# Nanobody mutations against a DUF2087 domain-containing protein

The binder covers a surface of a Bacillota DUF2087 domain-containing protein where the end of a helix leads into short strands and their neighbouring loops. This surface mixes hydrophobic side chains, charged residues and accessible backbone.

Target sequence: MEQKLNIKRFLDDSGRITQLPQKQKVRYALLEYLAEKFEIDCSYTERDVNDICNKWHTFEDYFLLRRELVDNGLLCRERDDSIYWKVPINTKERKVNDEY

Starting nanobody (VHH): QVQLQESGGGLVQAGGSLRLSCTTSGRTSSIIVISWFRQAPGEEREFVGAIRWDDGRTYYADSVKGRFTISRDNAKNTFYLQMNSLKTEDTAVYYCAAAARDSGSSGEFVFYWGQGTQVTVSS

Structure prediction before any mutation:
């Protein structure tokens, strides 16, 4: 059973996040959803991250979303500048054959 | 606080193979991903591939899929980039990086970088 079914009530008709709930499982699932809007092989400036966060939420707090993404390891910042990369820790692919 | 050391770079003919190593040390308990990047002269740094620390799942850039394989030494904090069917466009400095929590004030995840190892593919 996929926990993604629980996030739909926190999305509007355009798929934007309308609130970030306190319950950790649902909160994290929403952050994973937001992380899906990033590509693994692209670098992002801080402005790029802000713009993507702004596109996908309604409550005008891109700073919270960016902070949550890096605090949970869904994005990863370069230590000496404001360049971000997607971290593929939460891609829930249904690959049972990784050992090949 | 995390240190990474690459090795295994060198000169190889097109069509050949080379294996790079990345040894991690220091505060490794917060590492969640080991990634390989490369940078050719005059180019931006390019993602090559990644391996998740906890389950070993791997991810690759389209340009290297099917030719490069990332693996981990079972007994050590060492990761490998096996590069097969090398092309001249694979010529670059290769870096490994660890995604880990910053030891500073923020606690956010950041990349710690190795020094890089040169790979040169000749025709």
């Amino acid at each position: 059973m996929e926990q993604k079914l629980n996030i739909k009530r926190f999305l509007d008709d355009s798929g934007r996040i309308t609130q970030l709930p306190q319950k950790q499982k649902v909160r994290y699932a929403l952050l994973e959803y937001l992380a899906e809007k990033f590509e693994i092989d692209c670098s992002y400036t801080e402005r790029d991250v802000n713009d993507i966060c702004n596109k996908w939420h309604t409550f005008e707090d891109y700073f919270l979303l960016r902070r949550e993404l890096v605090d949970n390891g869904l994005l990863c910042r370069e230590r000496d500048d404001s360049i971000y990369w997607k971290v593929p820790i939460n891609t829930k692919e249904r690959k049972v054959n990784d050992e090949y | 606080q995390v240190q990474l050391q690459e090795s295994g770079g060198g000169l190889v003919q097109a069509g050949g193979s080379l294996r790079l190593s990345c040894t991690t040390s220091g505060r490794t308990s917060s590492i969640i991903v080991i990634s390989w990047f490369r940078q050719a002269p005059g180019e931006e740094r390019e993602f090559v591939g990644a391996i998740r620390w906890d389950d070993g799942r791997t991810y690759y850039a389209d340009s290297v899929k099917g030719r490069f394989t990332i693996s981990r030494d079972n007994a050590k904090n060492t990761f490998y980039l096996q590069m097969n069917s090398l092309k001249t466009e694979d010529t670059a400095v290769y870096y490994c990086a660890a995604a880990a929590r910053d030891s500073g004030s923020s606690g956010e995840f950041v990349f710690y970088w190795g020094q890089g190892t040169q790979v040169t593919v000749s025709s």

All structures and rankings here are computed predictions, with no measured affinity behind them. Residues are numbered sequentially along each chain, not by an antibody scheme.

At the start, the binder's CDR3 lies along target V70 to R79, pairing backbone to backbone with V70 and R77. CDR1 and CDR2 cover the target loop from V87 to T91, while the framework rests against target I40, D41, E78 and W85. Each variant is made from and compared with the reference, the best design so far. Mutations always name binder residues.

## R57→H/V110→F

R57 in CDR2 only grazes target T91, E93 and K95, while V110 in CDR3 lies against target R77 and R79. The variant ranks lower. F110 meets the same arginines, but binder F109 loses its backbone bond to target V70, and binder Y112 leaves target R79. The larger ring may unsettle its neighbours.

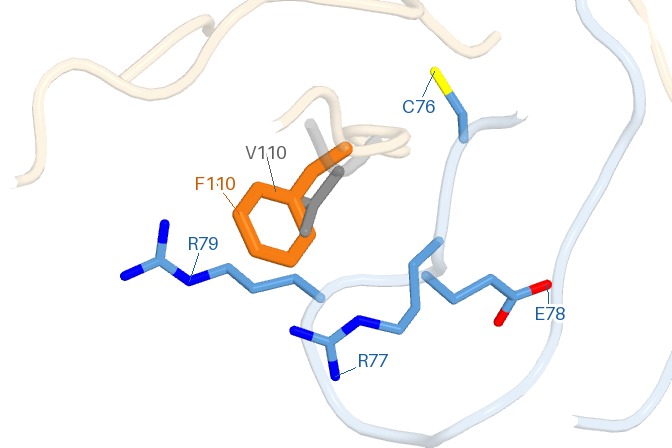
V110→F beside target R77 and R79, with the old side chain gray, the new one orange and the target blue. Here and below, any dashes link polar atoms that lie close in one sampled model; the text goes by what most predictions agree on, which may be fewer bonds.

## R52→V/R101→K/F109→N

R52 in CDR2 hydrogen-bonds to the backbone of target I89, and R101 in CDR3 to that of target D71. F109 makes backbone bonds with target V70 and R77 and covers D71 to G73. This combination ranks far lower. No reliable pose emerges, so contacts cannot show which mutation is responsible.

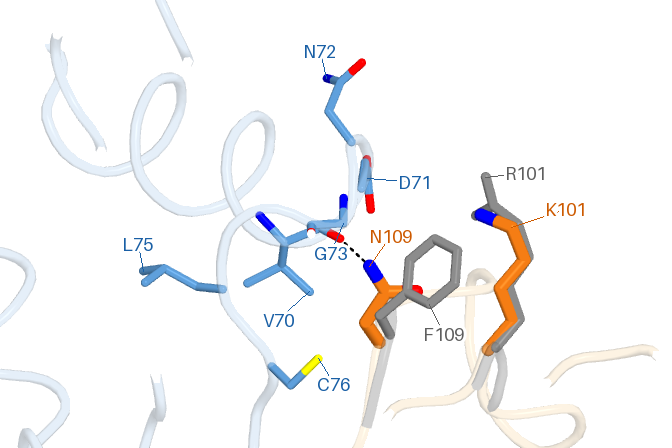
F109→N and R101→K near target V70 to G73.

## R101→Q/F109→Y/Y112→L

R101 and F109 hold the target's helix end, and Y112, late in CDR3, leans on target R79. The result ranks far below the reference. Q101 finds no stable partner, Y109 loses the bond to target V70, and L112 hardly reaches target R79. Binder Y59 also leaves target P88. A looser hold on the helix end is a plausible cause.

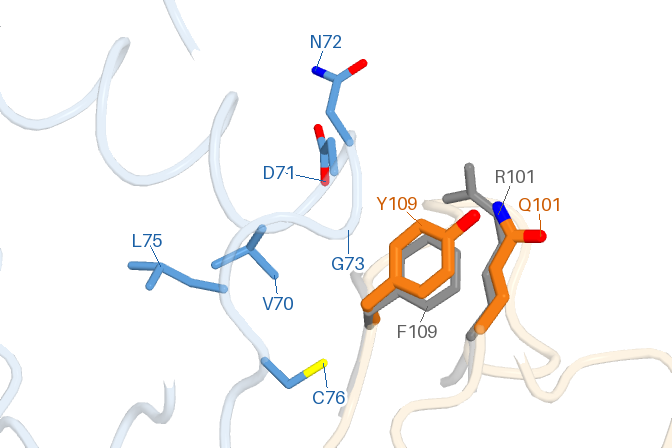
F109→Y and R101→Q with target V70 to G73.

## R57→S/F111→A

R57 is peripheral, whereas F111 in CDR3 sits against target C76 and W85 and pairs with the target R77 backbone. The ranking is essentially unchanged, and the reference stays. S57 brushes target N90. A111 keeps the backbone bond and touches target E78, while binder Y112 gains a hydrogen bond to target R79. The ring at 111 appears dispensable.

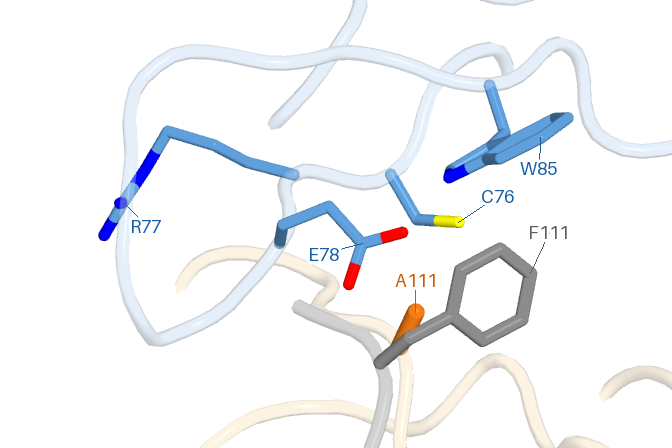
F111→A among target C76, R77, E78 and W85.

## I32→K/F109→Y

I32 in CDR1 contacts target G73 and I89, and F109 also touches target G73. Together the mutations rank far lower. The complex cannot be placed confidently. A charge beside the nonpolar target I89 could be costly, but no contacts confirm this.

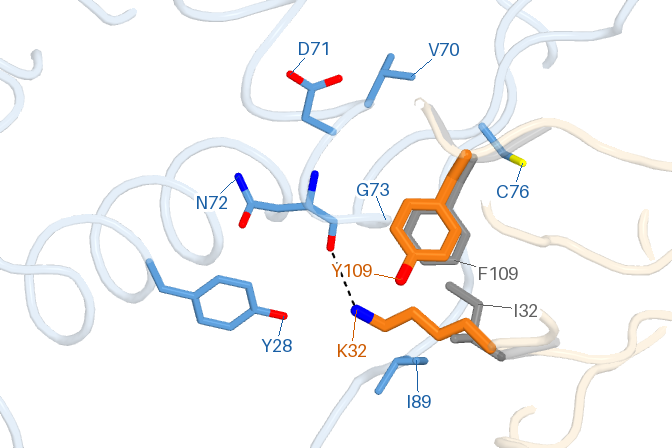
F109→Y and I32→K around target D71, G73 and I89.

## I32→M/R52→I/Y112→D

I32 and R52 both meet target I89, and Y112 meets target R79. This variant ranks lower. D112 forms a salt bridge with target R79, but M32 has no lasting contact and I52 touches target I89 without a hydrogen bond. The losses in CDR1 and CDR2 may outweigh the new charge pair.

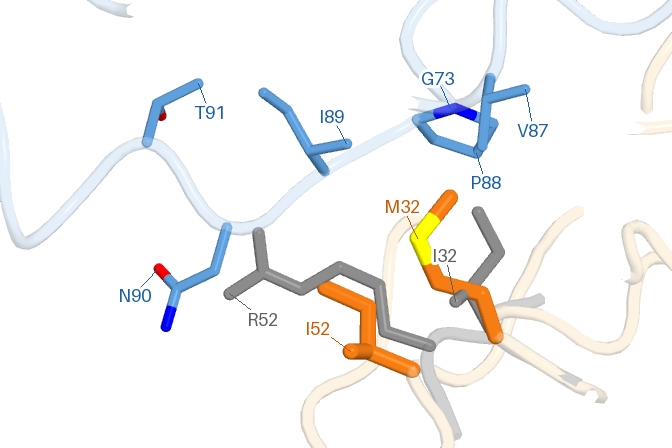
R52→I and I32→M by target G73 and V87 to T91.

## R57→N/R101→H/F109→M

R57 lies at the rim, R101 bonds to target D71, and F109 covers the same helix end. The design ranks far lower. With no dependable pose, the structural cause remains open, though histidine may be too short to replace arginine's bond.

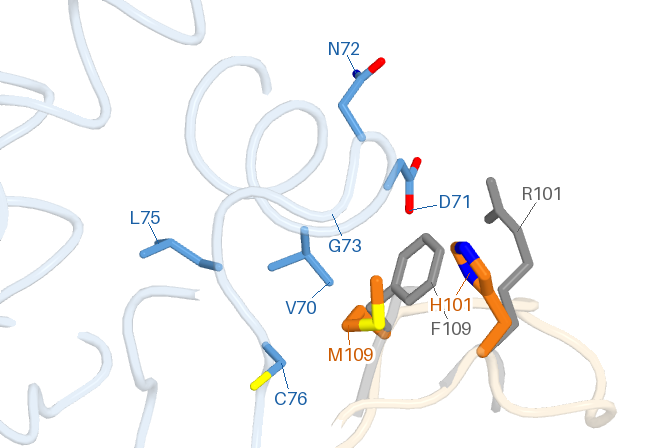
F109→M and R101→H near target V70 to G73.

## D102→E/F111→M

D102 in CDR3 scarcely reaches target R79, and F111 rests on target C76 and W85. The pair ranks higher and becomes the reference.

E102 forms a salt bridge with target R79, probably helped by its extra methylene. M111 preserves both the packing and the backbone bond with a more flexible side chain. Binder A99, F109 and W113 gain contact with target V87, C76 and W85 respectively, although some contacts fade, including binder V110 with target R77. CDR3 may sit more snugly, but neither mutation can be credited alone.

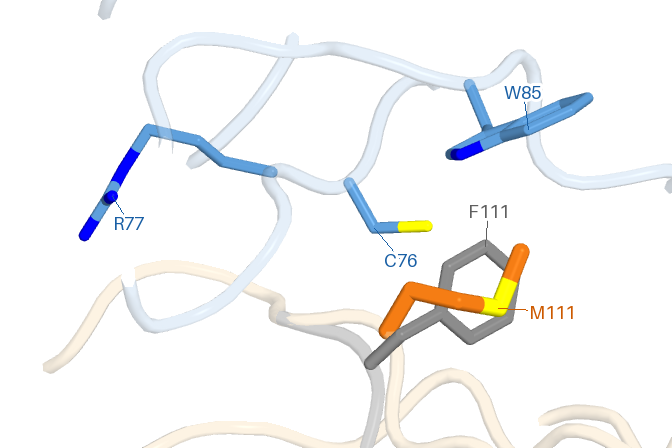
F111→M against target C76, R77 and W85.

## A99→G/E102→R/F109→W

A99 in CDR3 touches target C76 and V87, E102 pairs with target R79, and F109 now spans target D71 to G73 and C76. These mutations rank far lower and yield no trustworthy pose. Charge repulsion at 102, crowding at 109 and added flexibility at 99 are all possible reasons.

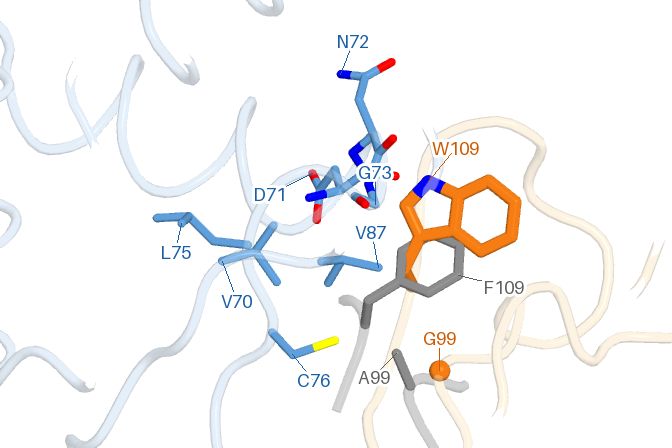
F109→W and A99→G with target G73, C76 and V87.

## I32→Q/A50→V

In this reference I32 only skims target G73, V87 and I89, while A50 in CDR2 sits on target P88. The variant ranks lower. Q32 grazes target T91. V50 adds contact with target I89, but binder V33 loses target P88, suggesting that extra bulk displaces existing packing.

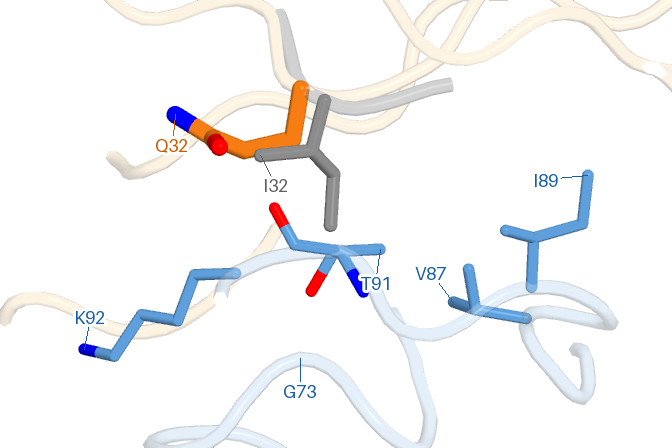
I32→Q near target G73, I89 and T91.

## R52→N/V110→I/M111→Q

R52 lies against target I89, V110 against target R79, and M111 against target C76 and W85. This set ranks higher and is carried forward as the reference.

N52 only brushes target I89 and T91, so a long arginine seems unnecessary there. I110 reaches both target R77 and R79, plausibly because its extra carbon fits against their aliphatic stems. Q111 keeps methionine's packing and the backbone bond to target R77, offering similar length with a polar tip. The added contact at 110 is a possible explanation, but it is not isolated.

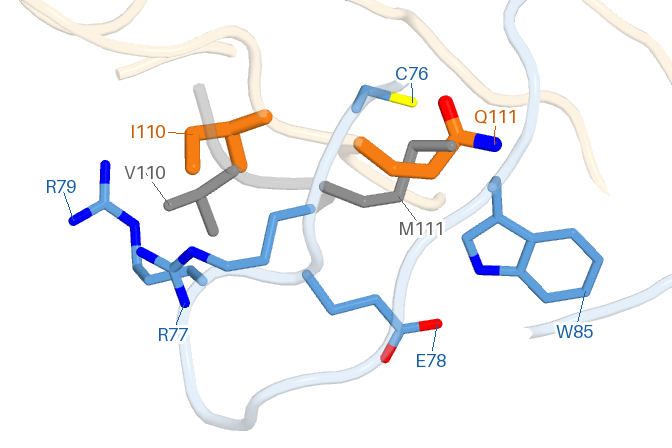
M111→Q and V110→I along target C76 to R79 and W85.

## N52→H/I110→W

N52 makes little contact, while I110 lies across target R77 and R79. The ranking is far lower, and the model settles on no convincing pose. Tryptophan may be too bulky beside the paired backbone, in keeping with the earlier variant carrying F110.

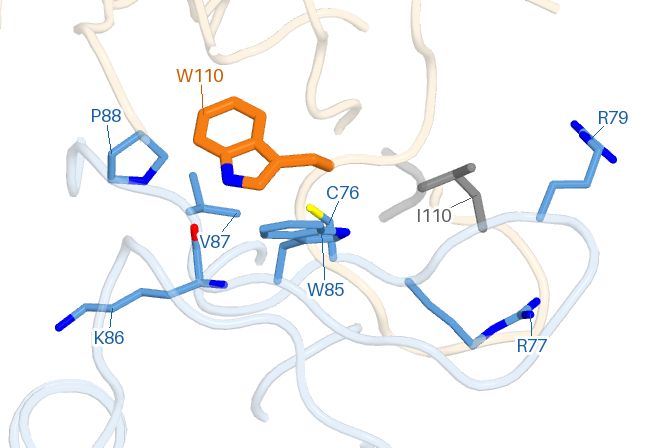
I110→W, laid onto the reference pose, near target R77, R79 and W85.

## Y59→W/E102→G/E108→A

Y59 in CDR2 contacts target I40 and I89. In CDR3, E102 and E108 form salt bridges with target R79 and R77 respectively. The variant ranks lower. W59 lies along target P88 to N90, both bridges vanish, and binder R101 loses its bond to target D71. Lost charge complementarity is a likely contributor.

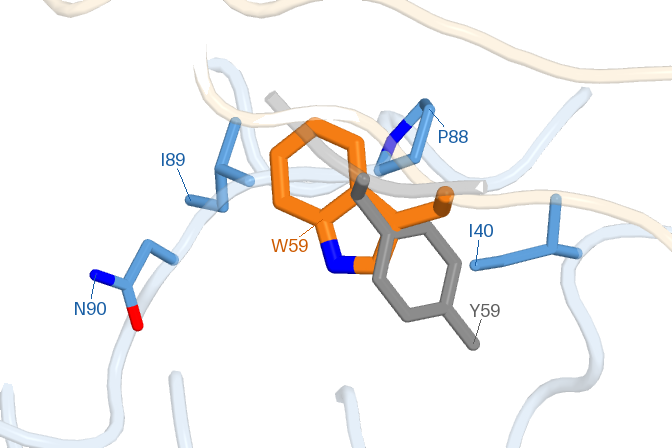
Y59→W beside target I40 and P88 to N90.

## N52→R/F109→W/I110→V

N52 skims target I89 and T91, while F109 and I110 lie along the target's helix end and strand. This design ranks far lower. It adopts a different pose, with R52 at target D41 and W85, W109 at target I40 and P88 to N90, and V110 barely engaged. Since R52 and V110 both occur in earlier references, suspicion falls on tryptophan not fitting the original site.

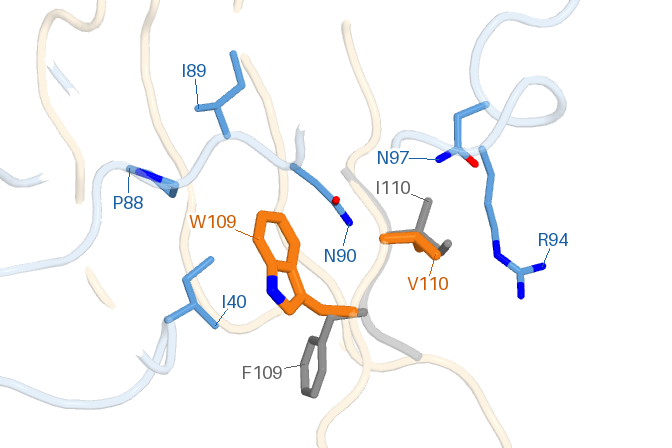
F109→W and I110→V, with the old binder laid onto the new pose, near target I40, P88 to N90 and R94.

## Y59→V/S105→N/F109→M

Y59 touches target I40 and I89, S105 in CDR3 has no stable partner, and F109 covers target D71 to G73 and C76. The variant ranks level with the reference, which is retained. V59 still meets target I89, and N105 stays free. M109 keeps the backbone bonds and contact with target G73 and C76, suggesting that these matter more than an aromatic ring.

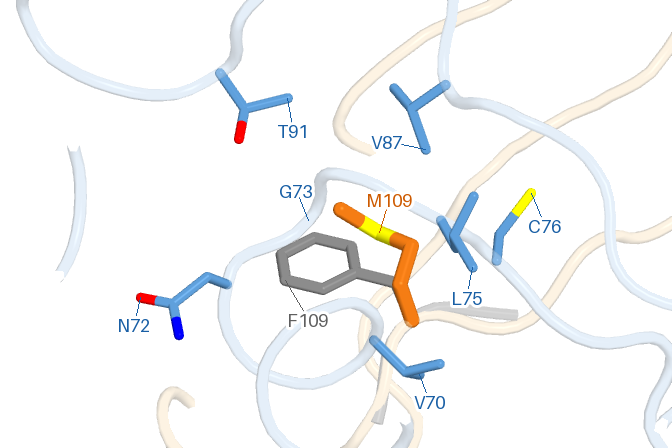
F109→M among target V70, G73 and C76.

## E102→D/F109→Y

E102 pairs with target R79, and F109 sits on the target's helix end. The rank barely moves, and neither mutation is kept. D102 makes the salt bridge, and Y109 reproduces phenylalanine's contacts. In this background, the shorter acid and the added hydroxyl both appear tolerated.

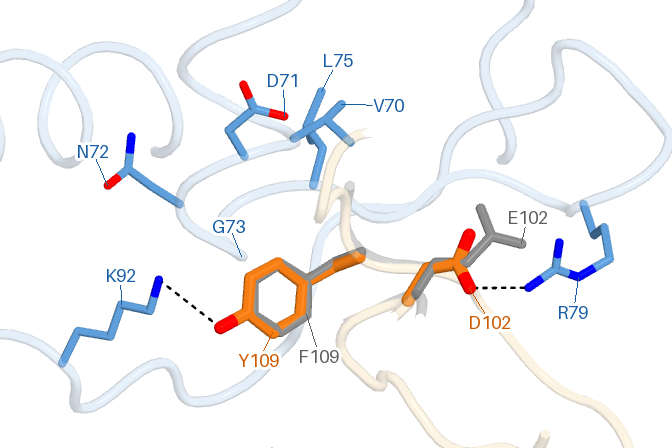
F109→Y and E102→D with target V70 to G73 and R79.

## R101→Y/F109→Q

R101 bonds to the target D71 backbone, and F109 to the backbones of target V70 and R77. Replacing both ranks far lower. Y101 bonds to target R94 instead. Q109 retains target G73, C76 and R77 but loses V70, D71 and N72. Release of the helix end again seems a likely cause.

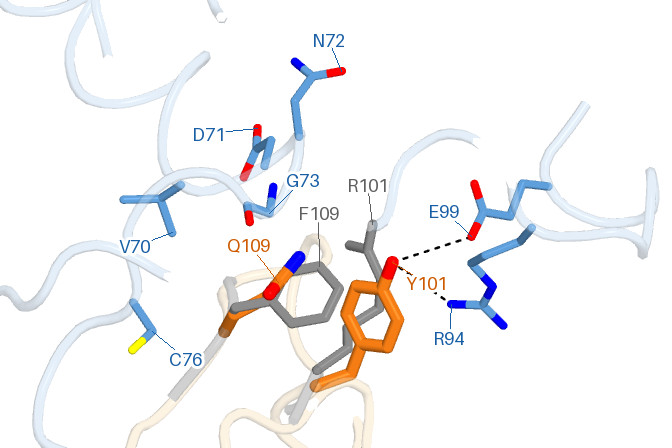
F109→Q and R101→Y near target V70 to G73, C76 and R94.

## E102→D/F109→Y/Q111→F

E102 bridges to target R79, F109 covers the helix end, and Q111 rests on target C76 and W85. The variant ranks far lower. The new residues keep most contacts, but binder R101 and W113 lose their hydrogen bonds to target D71 and E78 respectively. Because E102→D/F109→Y alone is neutral, Q111→F accounts for the drop in this background. The rigid ring may shift its neighbours, although the starting design holds F111 with the R101 bond intact, so context matters.

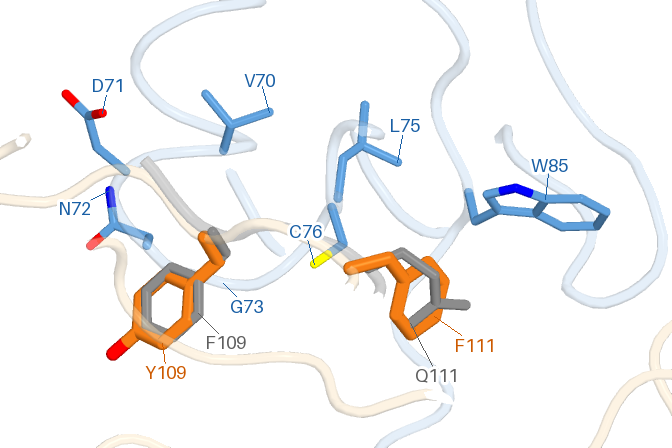
F109→Y and Q111→F around target D71, G73, C76 and W85.

## R52→N/D102→E/V110→I/F111→Q

The best design overall carries these mutations and comes from the R52→N/V110→I/M111→Q variant. It ranks higher than the start, and its interface is predicted with moderate confidence.

Final sequence: QVQLQESGGGLVQAGGSLRLSCTTSGRTSSIIVISWFRQAPGEEREFVGAINWDDGRTYYADSVKGRFTISRDNAKNTFYLQMNSLKTEDTAVYYCAAAARESGSSGEFIQYWGQGTQVTVSS

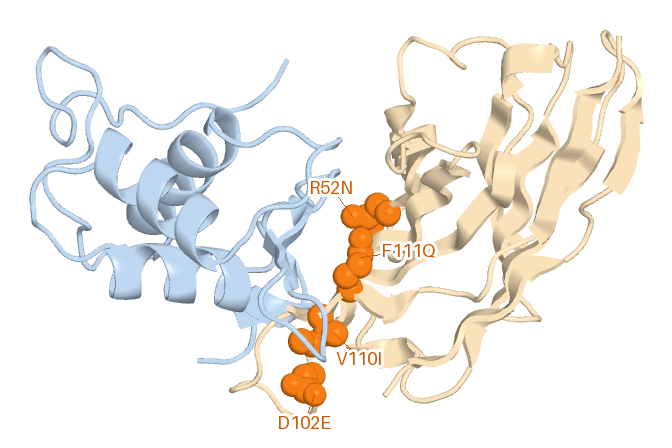
The final complex, with the target pale blue, the binder pale orange and side chains that differ from the start as orange spheres.

## What this target wants from a binder

The predictions favor a CDR3 whose backbone pairs with target V70 and R77 through binder positions 109 and 111. Phenylalanine suits 109, and tyrosine or methionine is tolerated in some backgrounds. Isoleucine at 110 and a flexible, medium-sized residue at 111, glutamine or methionine, accompany higher ranks.

Around this core, the models favor acids at binder 102 and 108 facing target R79 and R77, and arginine at 101 reaching the target D71 backbone. Every variant replacing R101 ranks far lower, though each also mutates 109. Hydrophobic support comes from binder V33, A50 and A99 at target V87 to I89, binder F47 at target I40, and binder F37 and W113 at target W85. Those framework residues and V33 are untested.

The predictions argue against tryptophan or polar amides at 109, aromatics at 110, restoring phenylalanine at 111, and removing the acids. Variants that replace I32 or enlarge A50 also rank lower. Most of these warnings rest on combined mutations, so they are firmer for the combinations than for any single residue.